Mutating a nanobody against a TfoX N-terminal domain-containing protein

The target is a TfoX N-terminal domain-containing protein from the Terrabacteria group: MIGGPTEARFWSVAEPLLADAAVTRSTMMGLPCLRADGRFFASFDRRNTALLVKLPAARVDELVESGAAEPFAPSGRRFREWASIGSGRPDAWPALLREAFAFVAGQGSSGD

The starting nanobody, numbered sequentially along its chain: EVQLVESGGGLVQAGGSLRLSCVASGIDIEDDDLAWYRQPPGNERDWVATIIQEYASYADSVKGRFTVSRDNAKNTLYLQMNSLEPEDTATYYCWDDYHRIWGQGTLVTVSS

Computed backbone of the complex, before any changes:
């Protein structure tokens, strides 16, 4: 399976975050994903073998402009707060994943 | 004034249906990631459903029974709840993930 080793890498990179009680595995658009206190922040795009991360729109724009990420637009309309990072940049995945977690966890969006 | 206001809750027999509405004012929800959460009595708030653009995602406990949708012209998010079970009893909240605001909640009680 083409997605097996790269998808396994996604879960390997995600493993430290899963130790946090706020983080759960889930499904988004049929794709494996992570939620923090119910909010989606990361996913693995099987079609493009890429990490998807939720980040502020300006940060997504920065990453796309620099070539560090691709826009995510499965219907042709860009998701404003989601960026796609291909498996050709595997070293970037852990830091961007942690950044995405911090974004959704640190924005005062508690469900308490 | 910026707010989300849920309505449509009430008492319903098991097997019944309800449609919840969440009307936004002071903001435009058209491009926002939107979600429904619920808080059962004496429990924490749980994720129910998310809609990003036209893509809906659901908690396993509600898949096939609940449908999230939006009407951008009415600035309104909906949750159609079918085949209701007593375990669905909760206060239901809408959440705008872009603006990071909660609605006030609407109580749904499902009697057996």
């Amino acid at each position: 399976m083409i997605g097996g080793p790269t998808e396994a890498r996604f879960w390997s990179v995600a493993e430290p975050l899963l130790a946090d009680a706020a983080v759960t595995r889930s499904t988004m658009m049929g794709l494996p994903c992570l939620r923090a206190d119910g909010r989606f922040f990361a996913s693995f795009d099987r079609r493009n073998t890429a990490l998807l991360v939720k980040l502020p729109a300006a940060r997504v724009d920065e990453l796309v402009e620099s070539g560090a990420a691709e826009p995510f637009a499965p219907s042709g309309r860009r998701f404003r707060e989601w960026a796609s990072i291909g498996s050709g940049r595997p070293d970037a995945w852990p830091a961007l994943l942690r950044e995405a977690f911090a974004f959704v966890a640190g924005q005062g969006s508690s469900g308490d | 004034e910026v707010q989300l206001v849920e309505s449509g809750g009430g008492l319903v027999q098991a097997g019944g249906s309800l449609r919840l509405s969440c009307v936004a004012s002071g903001i435009d929800i058209e491009d926002d990631d939107l979600a429904w959460y619920r808080q059962p009595p004496g429990n924490e708030r749980d994720w129910v459903a998310t809609i990003i653009q036209e893509y809906a995602s659901y908690a396993d406990s509600v898949k096939g029974r609940f449908t999230v949708s939006r009407d951008n012209a009415k600035n309104t998010l909906y949750l159609q709840m079918n085949s209701l079970e007593p375990e669905d009893t909760a206060t239901y909240y809408c959440w705008d993930d872009y603006h990071r605001i909660w609605g006030q909640g609407t109580l749904v009680t499902v009697s057996s």

All structures and outcomes here are computed predictions, with nothing measured in a laboratory.

Binder Asp31, in CDR1, hydrogen-bonds through its backbone to target Arg80. Is the Asp31Gly variant predicted to bind worse than the starting design?

Prediction: Yes, far worse. No reliable pose emerges. Glycine keeps the backbone atoms, so lost charge or added flexibility may be responsible.

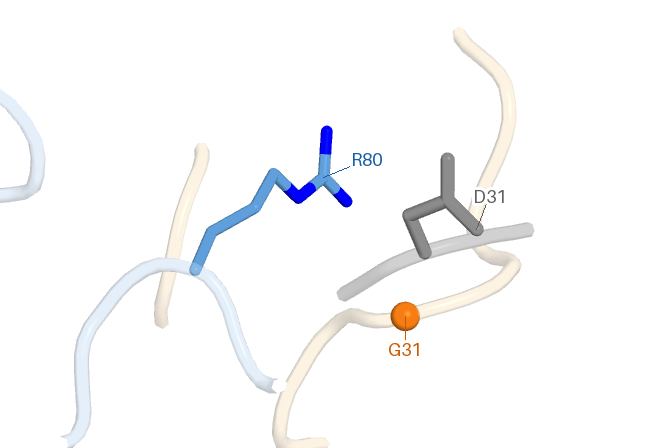
Asp31Gly beside target Arg80, with the old side chain gray, the new residue orange and target residues blue. Dashes in these pictures mark polar contacts in a single prediction; the discussion ignores those that don't recur across predictions.

Binder Ser57, in CDR2, rests against target Phe40. Does Ser57Trp favour predicted binding or disfavour it?

Prediction: It disfavours it. Tryptophan touches target Met28 as well as Phe40, so lost contact is not the explanation. The large ring may fit awkwardly.

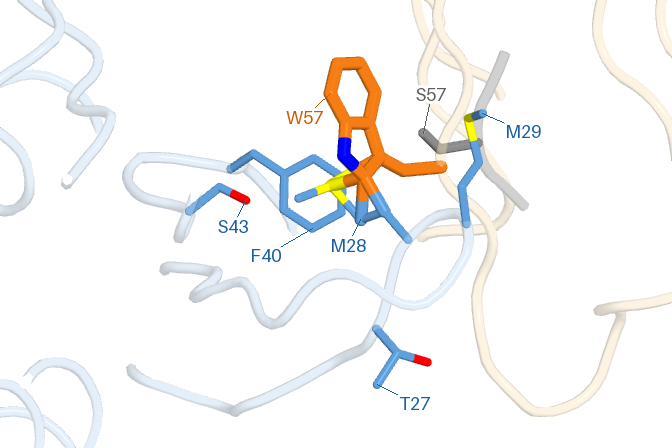
Ser57Trp with target Thr27, Met28, Met29 and Phe40.

Binder Glu54, in CDR2, only grazes target Ser75. Could Glu54Gln weaken the modelled interaction?

Prediction: Unlikely; it should stay similar, and the mutation is not kept. Glutamine also grazes Ser75, while binder Ile52 gains contact with target Met28 and binder Arg100 with target Phe103. The charge here seems dispensable.

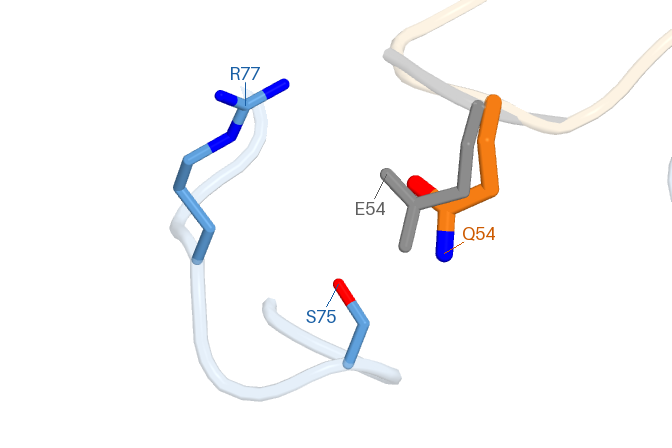
Glu54Gln with target Ser75 and Arg77.

Binder Gln53, in CDR2, hydrogen-bonds to the target's Ser75 and Arg77 backbone and lies against its Arg77 and Phe79. Is Gln53Ser expected to bind worse than the running best?

Prediction: Yes, worse. Serine keeps only the Phe79 contact, probably being too short for the hydrogen bonds. Contacts shift elsewhere too, but a new salt bridge from binder Glu30 to target Arg77 does not compensate.

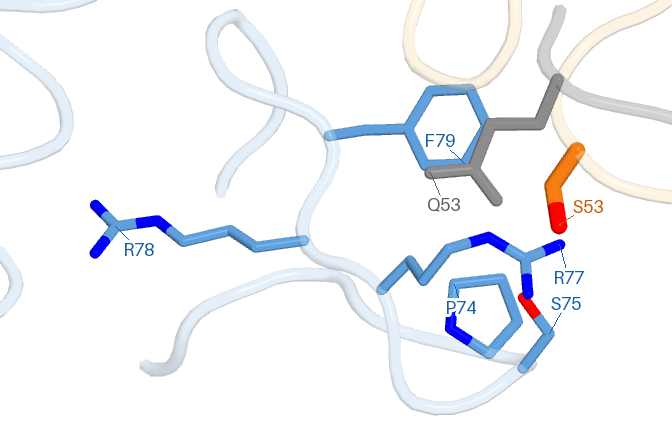
Gln53Ser with target Ser75, Arg77 and Phe79.

Binder Asp32, in CDR1, forms a salt bridge with target Arg80. Does Asp32Arg help or hinder computed binding?

Prediction: It hinders it. A positive charge now sits near Arg80, which also loses its contacts with binder Asp31 and Tyr98. Repulsion likely outweighs the hydrogen bonds gained elsewhere.

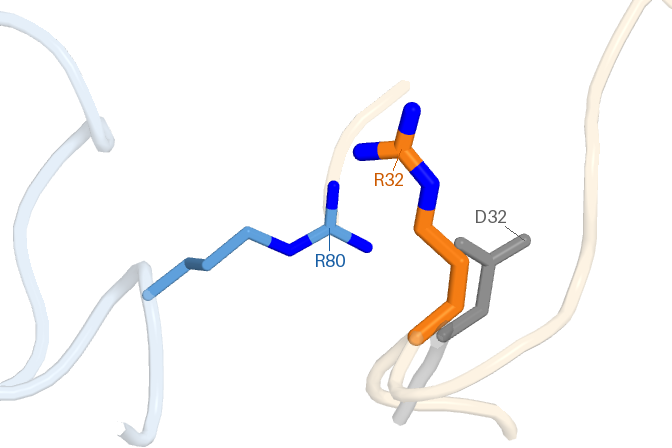
Asp32Arg with target Arg80.

Binder Tyr55, in CDR2, nestles against target Met29, Pro74 and Phe79. Could Tyr55Gly weaken the predicted interaction?

Prediction: Yes, it likely weakens it greatly. The binder cannot be placed with confidence. Removing the ring presumably leaves this hydrophobic patch uncovered and loosens the loop.

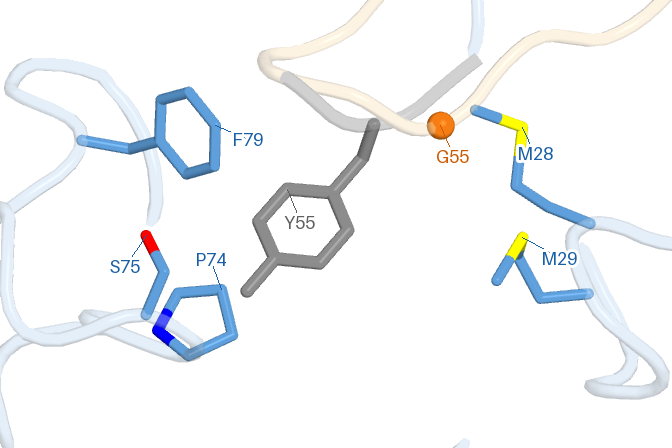
Tyr55Gly with target Met29, Pro74 and Phe79.

Binder Asp33, in CDR1, pairs with target Lys54 while sitting near the like-charged target Glu81. Is Asp33Arg predicted to bind worse than the running best?

Prediction: Yes, much worse. There is no trustworthy pose to inspect, but a long, positive side chain would probably repel Lys54 and crowd the site.

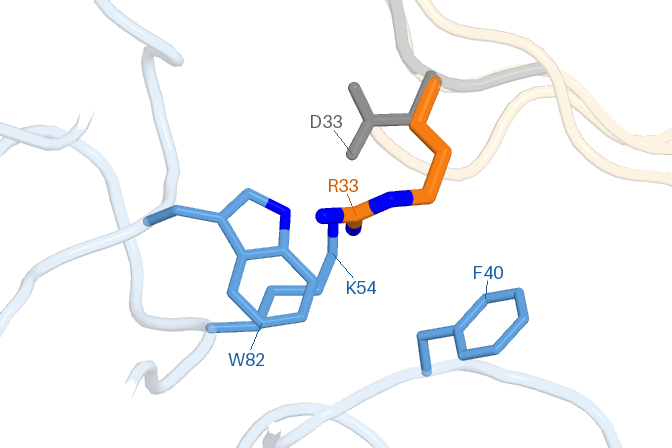
Asp33Arg laid onto the earlier design's pose, with target Phe40, Lys54 and Trp82.

Asp31Tyr puts an aromatic ring on the CDR1 residue whose backbone bonds to target Arg80. Does it favour modelled binding or disfavour it?

Prediction: It strongly disfavours it, and the pose is uncertain. Since both tiny and bulky replacements fare badly, the loss of aspartate itself looks like the cause.

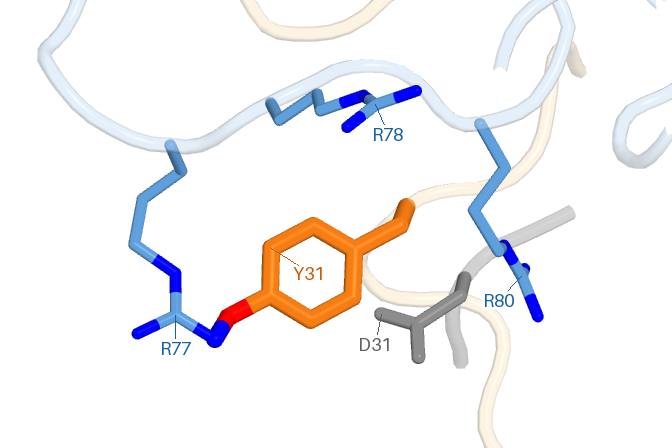
Asp31Tyr with target Arg77, Arg78 and Arg80.

Tyr55Met swaps the binder ring lying on target Met29, Pro74 and Phe79 for a flexible hydrophobic chain. Could it weaken the computed interaction?

Prediction: Yes, it likely does. Methionine touches target Met28 and Met29 but leaves Pro74 and Phe79. It costs less than glycine, suggesting that hydrophobic bulk helps and a broad ring helps more.

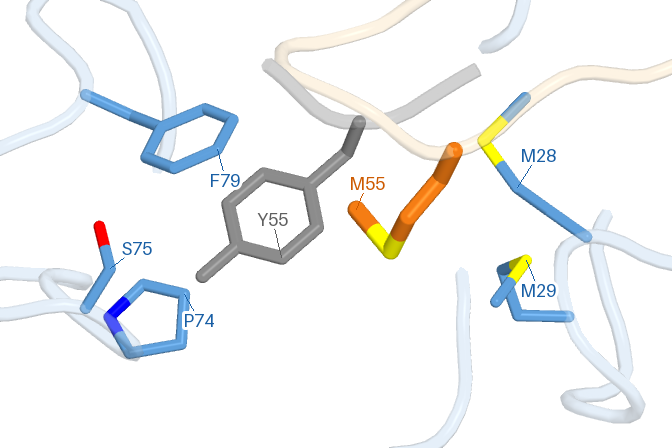
Tyr55Met with target Met28, Met29, Pro74 and Phe79.

Glu54His replaces the CDR2 glutamate that brushes target Ser75. Is this variant expected to bind worse than the running best?

Prediction: No, better, and it becomes the running best. Histidine still only brushes Ser75. Binder Ile52 and Ser57 now reach target Met28, and binder Tyr37 bonds to the backbone of target Asp37, while binder Arg100 leaves target Gln107. Local contacts do not explain the gain, which may be indirect.

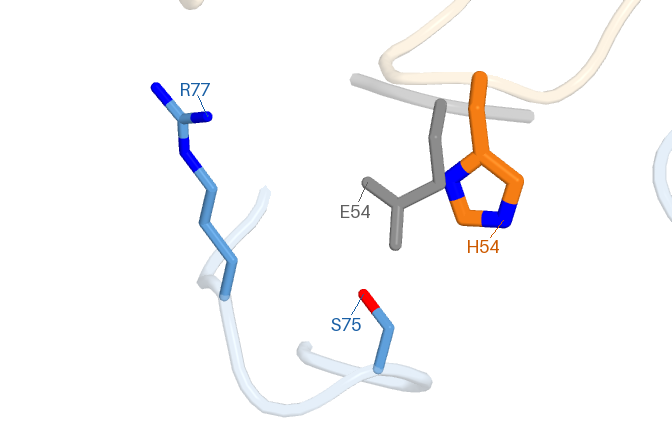
Glu54His with target Ser75 and Arg77.

In the running best, binder Asp33 forms a salt bridge with target Lys54 and a hydrogen bond with target Trp82. Does Asp33Glu favour predicted binding or disfavour it?

Prediction: It favours it, making Glu54His+Asp33Glu the running best. Glutamate keeps the salt bridge but drops the Trp82 bond, and the recent gains by binder Tyr37 and Ser57 disappear. The longer acid may meet Lys54 at a better angle.

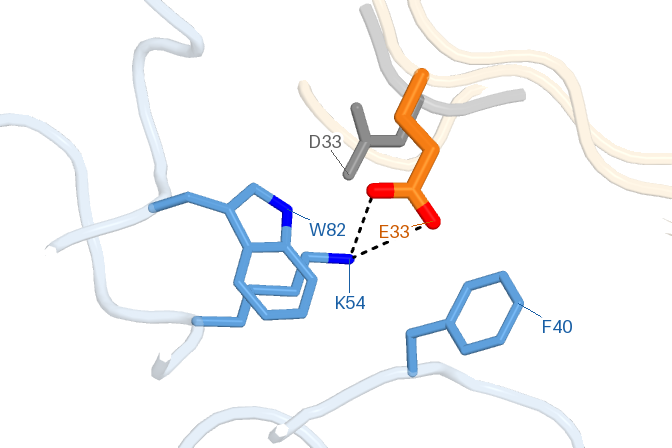
Asp33Glu with target Phe40, Lys54 and Trp82.

Binder Arg100, in CDR3, now pairs with target Glu81 and leans on target Phe103, though it lies near the positive target Arg39. Could Arg100Asn weaken the modelled interaction?

Prediction: Yes, it likely weakens it. Asparagine merely skims target Gln107 and Ser110, and binder Asp97 loses its salt bridge to Arg39. Arginine's reach and charge apparently outweigh any repulsion.

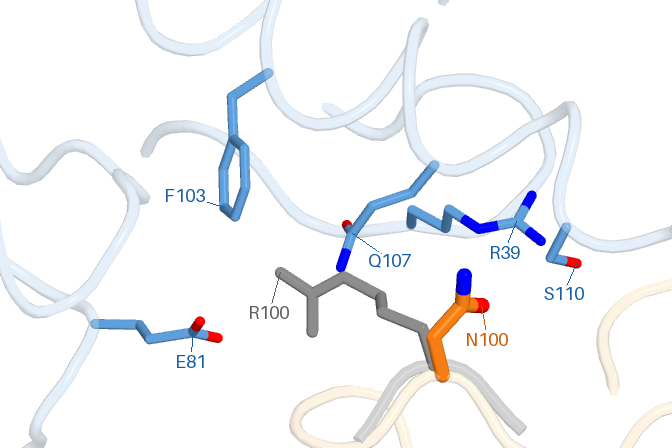
Arg100Asn with target Arg39, Glu81, Phe103 and Gln107.

Binder Asp97, in CDR3, forms salt bridges with target Arg39 and Lys54, close to the negative target Glu81. Is Asp97Glu predicted to bind worse than the running best?

Prediction: Yes, far worse. Glutamate keeps both bridges and is no longer close to Glu81, although binder Asp31 loses its backbone bond to target Arg80. These contacts hardly explain so large a drop; the extra length may strain the fit.

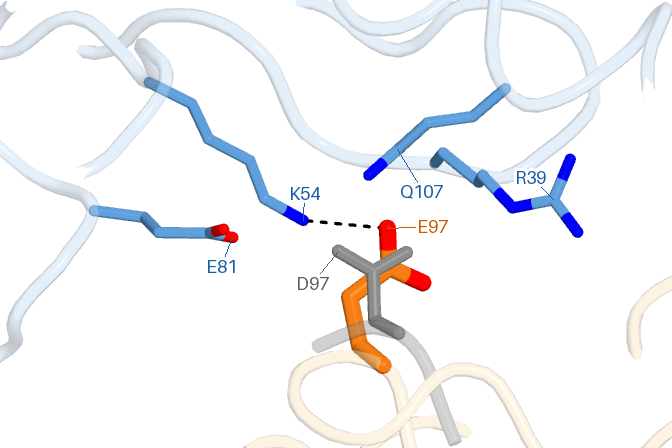
Asp97Glu with target Arg39, Lys54 and Glu81.

Binder Asp31 now has a salt bridge to target Arg77 alongside its backbone bond to target Arg80. Does Asp31Leu help or hinder computed binding?

Prediction: It hinders it severely, leaving no dependable pose. Leucine is close to aspartate in shape but nonpolar, which suggests that this position needs the carboxylate.

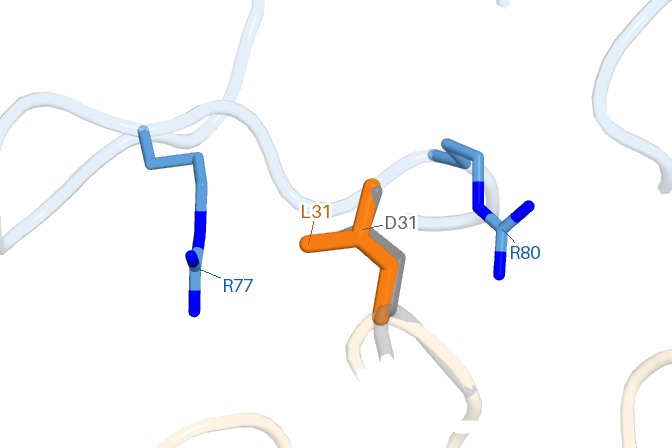
Asp31Leu laid onto the earlier design's pose, with target Arg77 and Arg80.

Binder Thr50, in CDR2, sits against target Phe40. Could Thr50Ser weaken the predicted interaction?

Prediction: Unlikely; it should strengthen it, and the mutation joins the running best. Serine lightly touches target Arg35 and Gly38, and neither it nor binder Trp47 rests on Phe40. However, binder Ile52 reaches target Trp82, and binder Tyr37 regains its bond to the backbone of target Asp37. Losing a methyl group may let the neighbours settle closer.

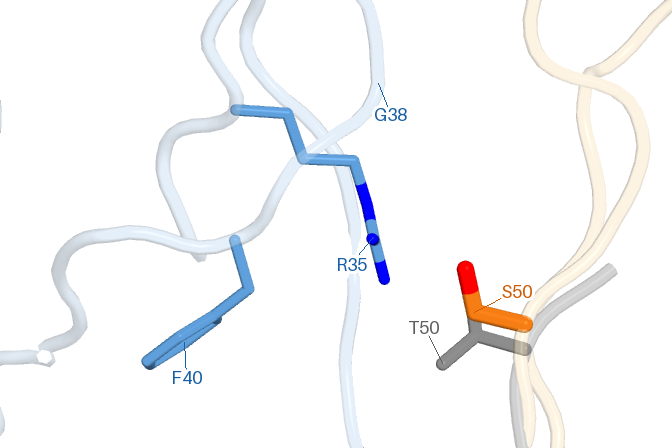
Thr50Ser with target Arg35, Gly38 and Phe40.

Binder Tyr98, in CDR3, lies across target Arg80 and Glu81. Is Tyr98Arg expected to bind worse than the running best?

Prediction: Yes, much worse. The packing gives way to a positive charge near Arg80, and binder Arg100 loses hold of target Glu81 and Phe103. Repulsion and the missing ring probably unsettle the loop together.

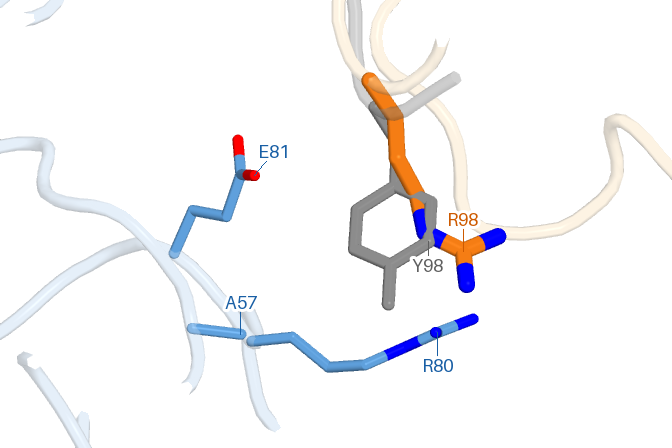
Tyr98Arg with target Ala57, Arg80 and Glu81.

The best design overall is Asp33Glu+Thr50Ser+Glu54His, which has a confidently modelled interface and is predicted to bind far better than the start: EVQLVESGGGLVQAGGSLRLSCVASGIDIEDDELAWYRQPPGNERDWVASIIQHYASYADSVKGRFTVSRDNAKNTLYLQMNSLEPEDTATYYCWDDYHRIWGQGTLVTVSS

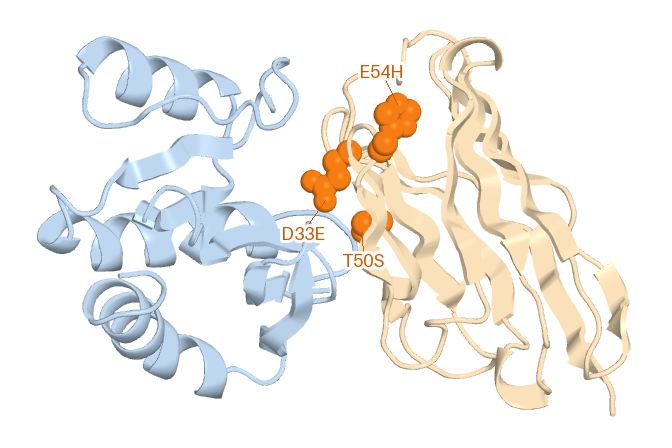
The final complex, with the target pale blue, the binder pale orange and the side chains changed from the start as orange spheres.

Against this target, the predictions favour acidic binder residues facing its basic ones: Glu30 and Asp31 at target Arg77, Asp32 at target Arg80, Glu33 at target Lys54, and Asp97 between target Arg39 and Lys54. Length matters as well as charge, with glutamate preferred at binder position 33 and aspartate at 97. A positive charge suits binder position 100, where arginine reaches target Glu81.

They also favour aromatic rings at binder Tyr55, over target Met29, Pro74 and Phe79, and at binder Tyr98, over target Arg80 and Glu81. Elsewhere in the binder, they prefer a long hydrogen-bonding glutamine at 53, a small serine at 50 and histidine at 54, the last two perhaps acting indirectly. The binder changes to avoid are arginine at 32, 33 or 98, tryptophan at 57, shorter side chains at 53 or 100, and loss of the ring at 55 or the aspartate at 31.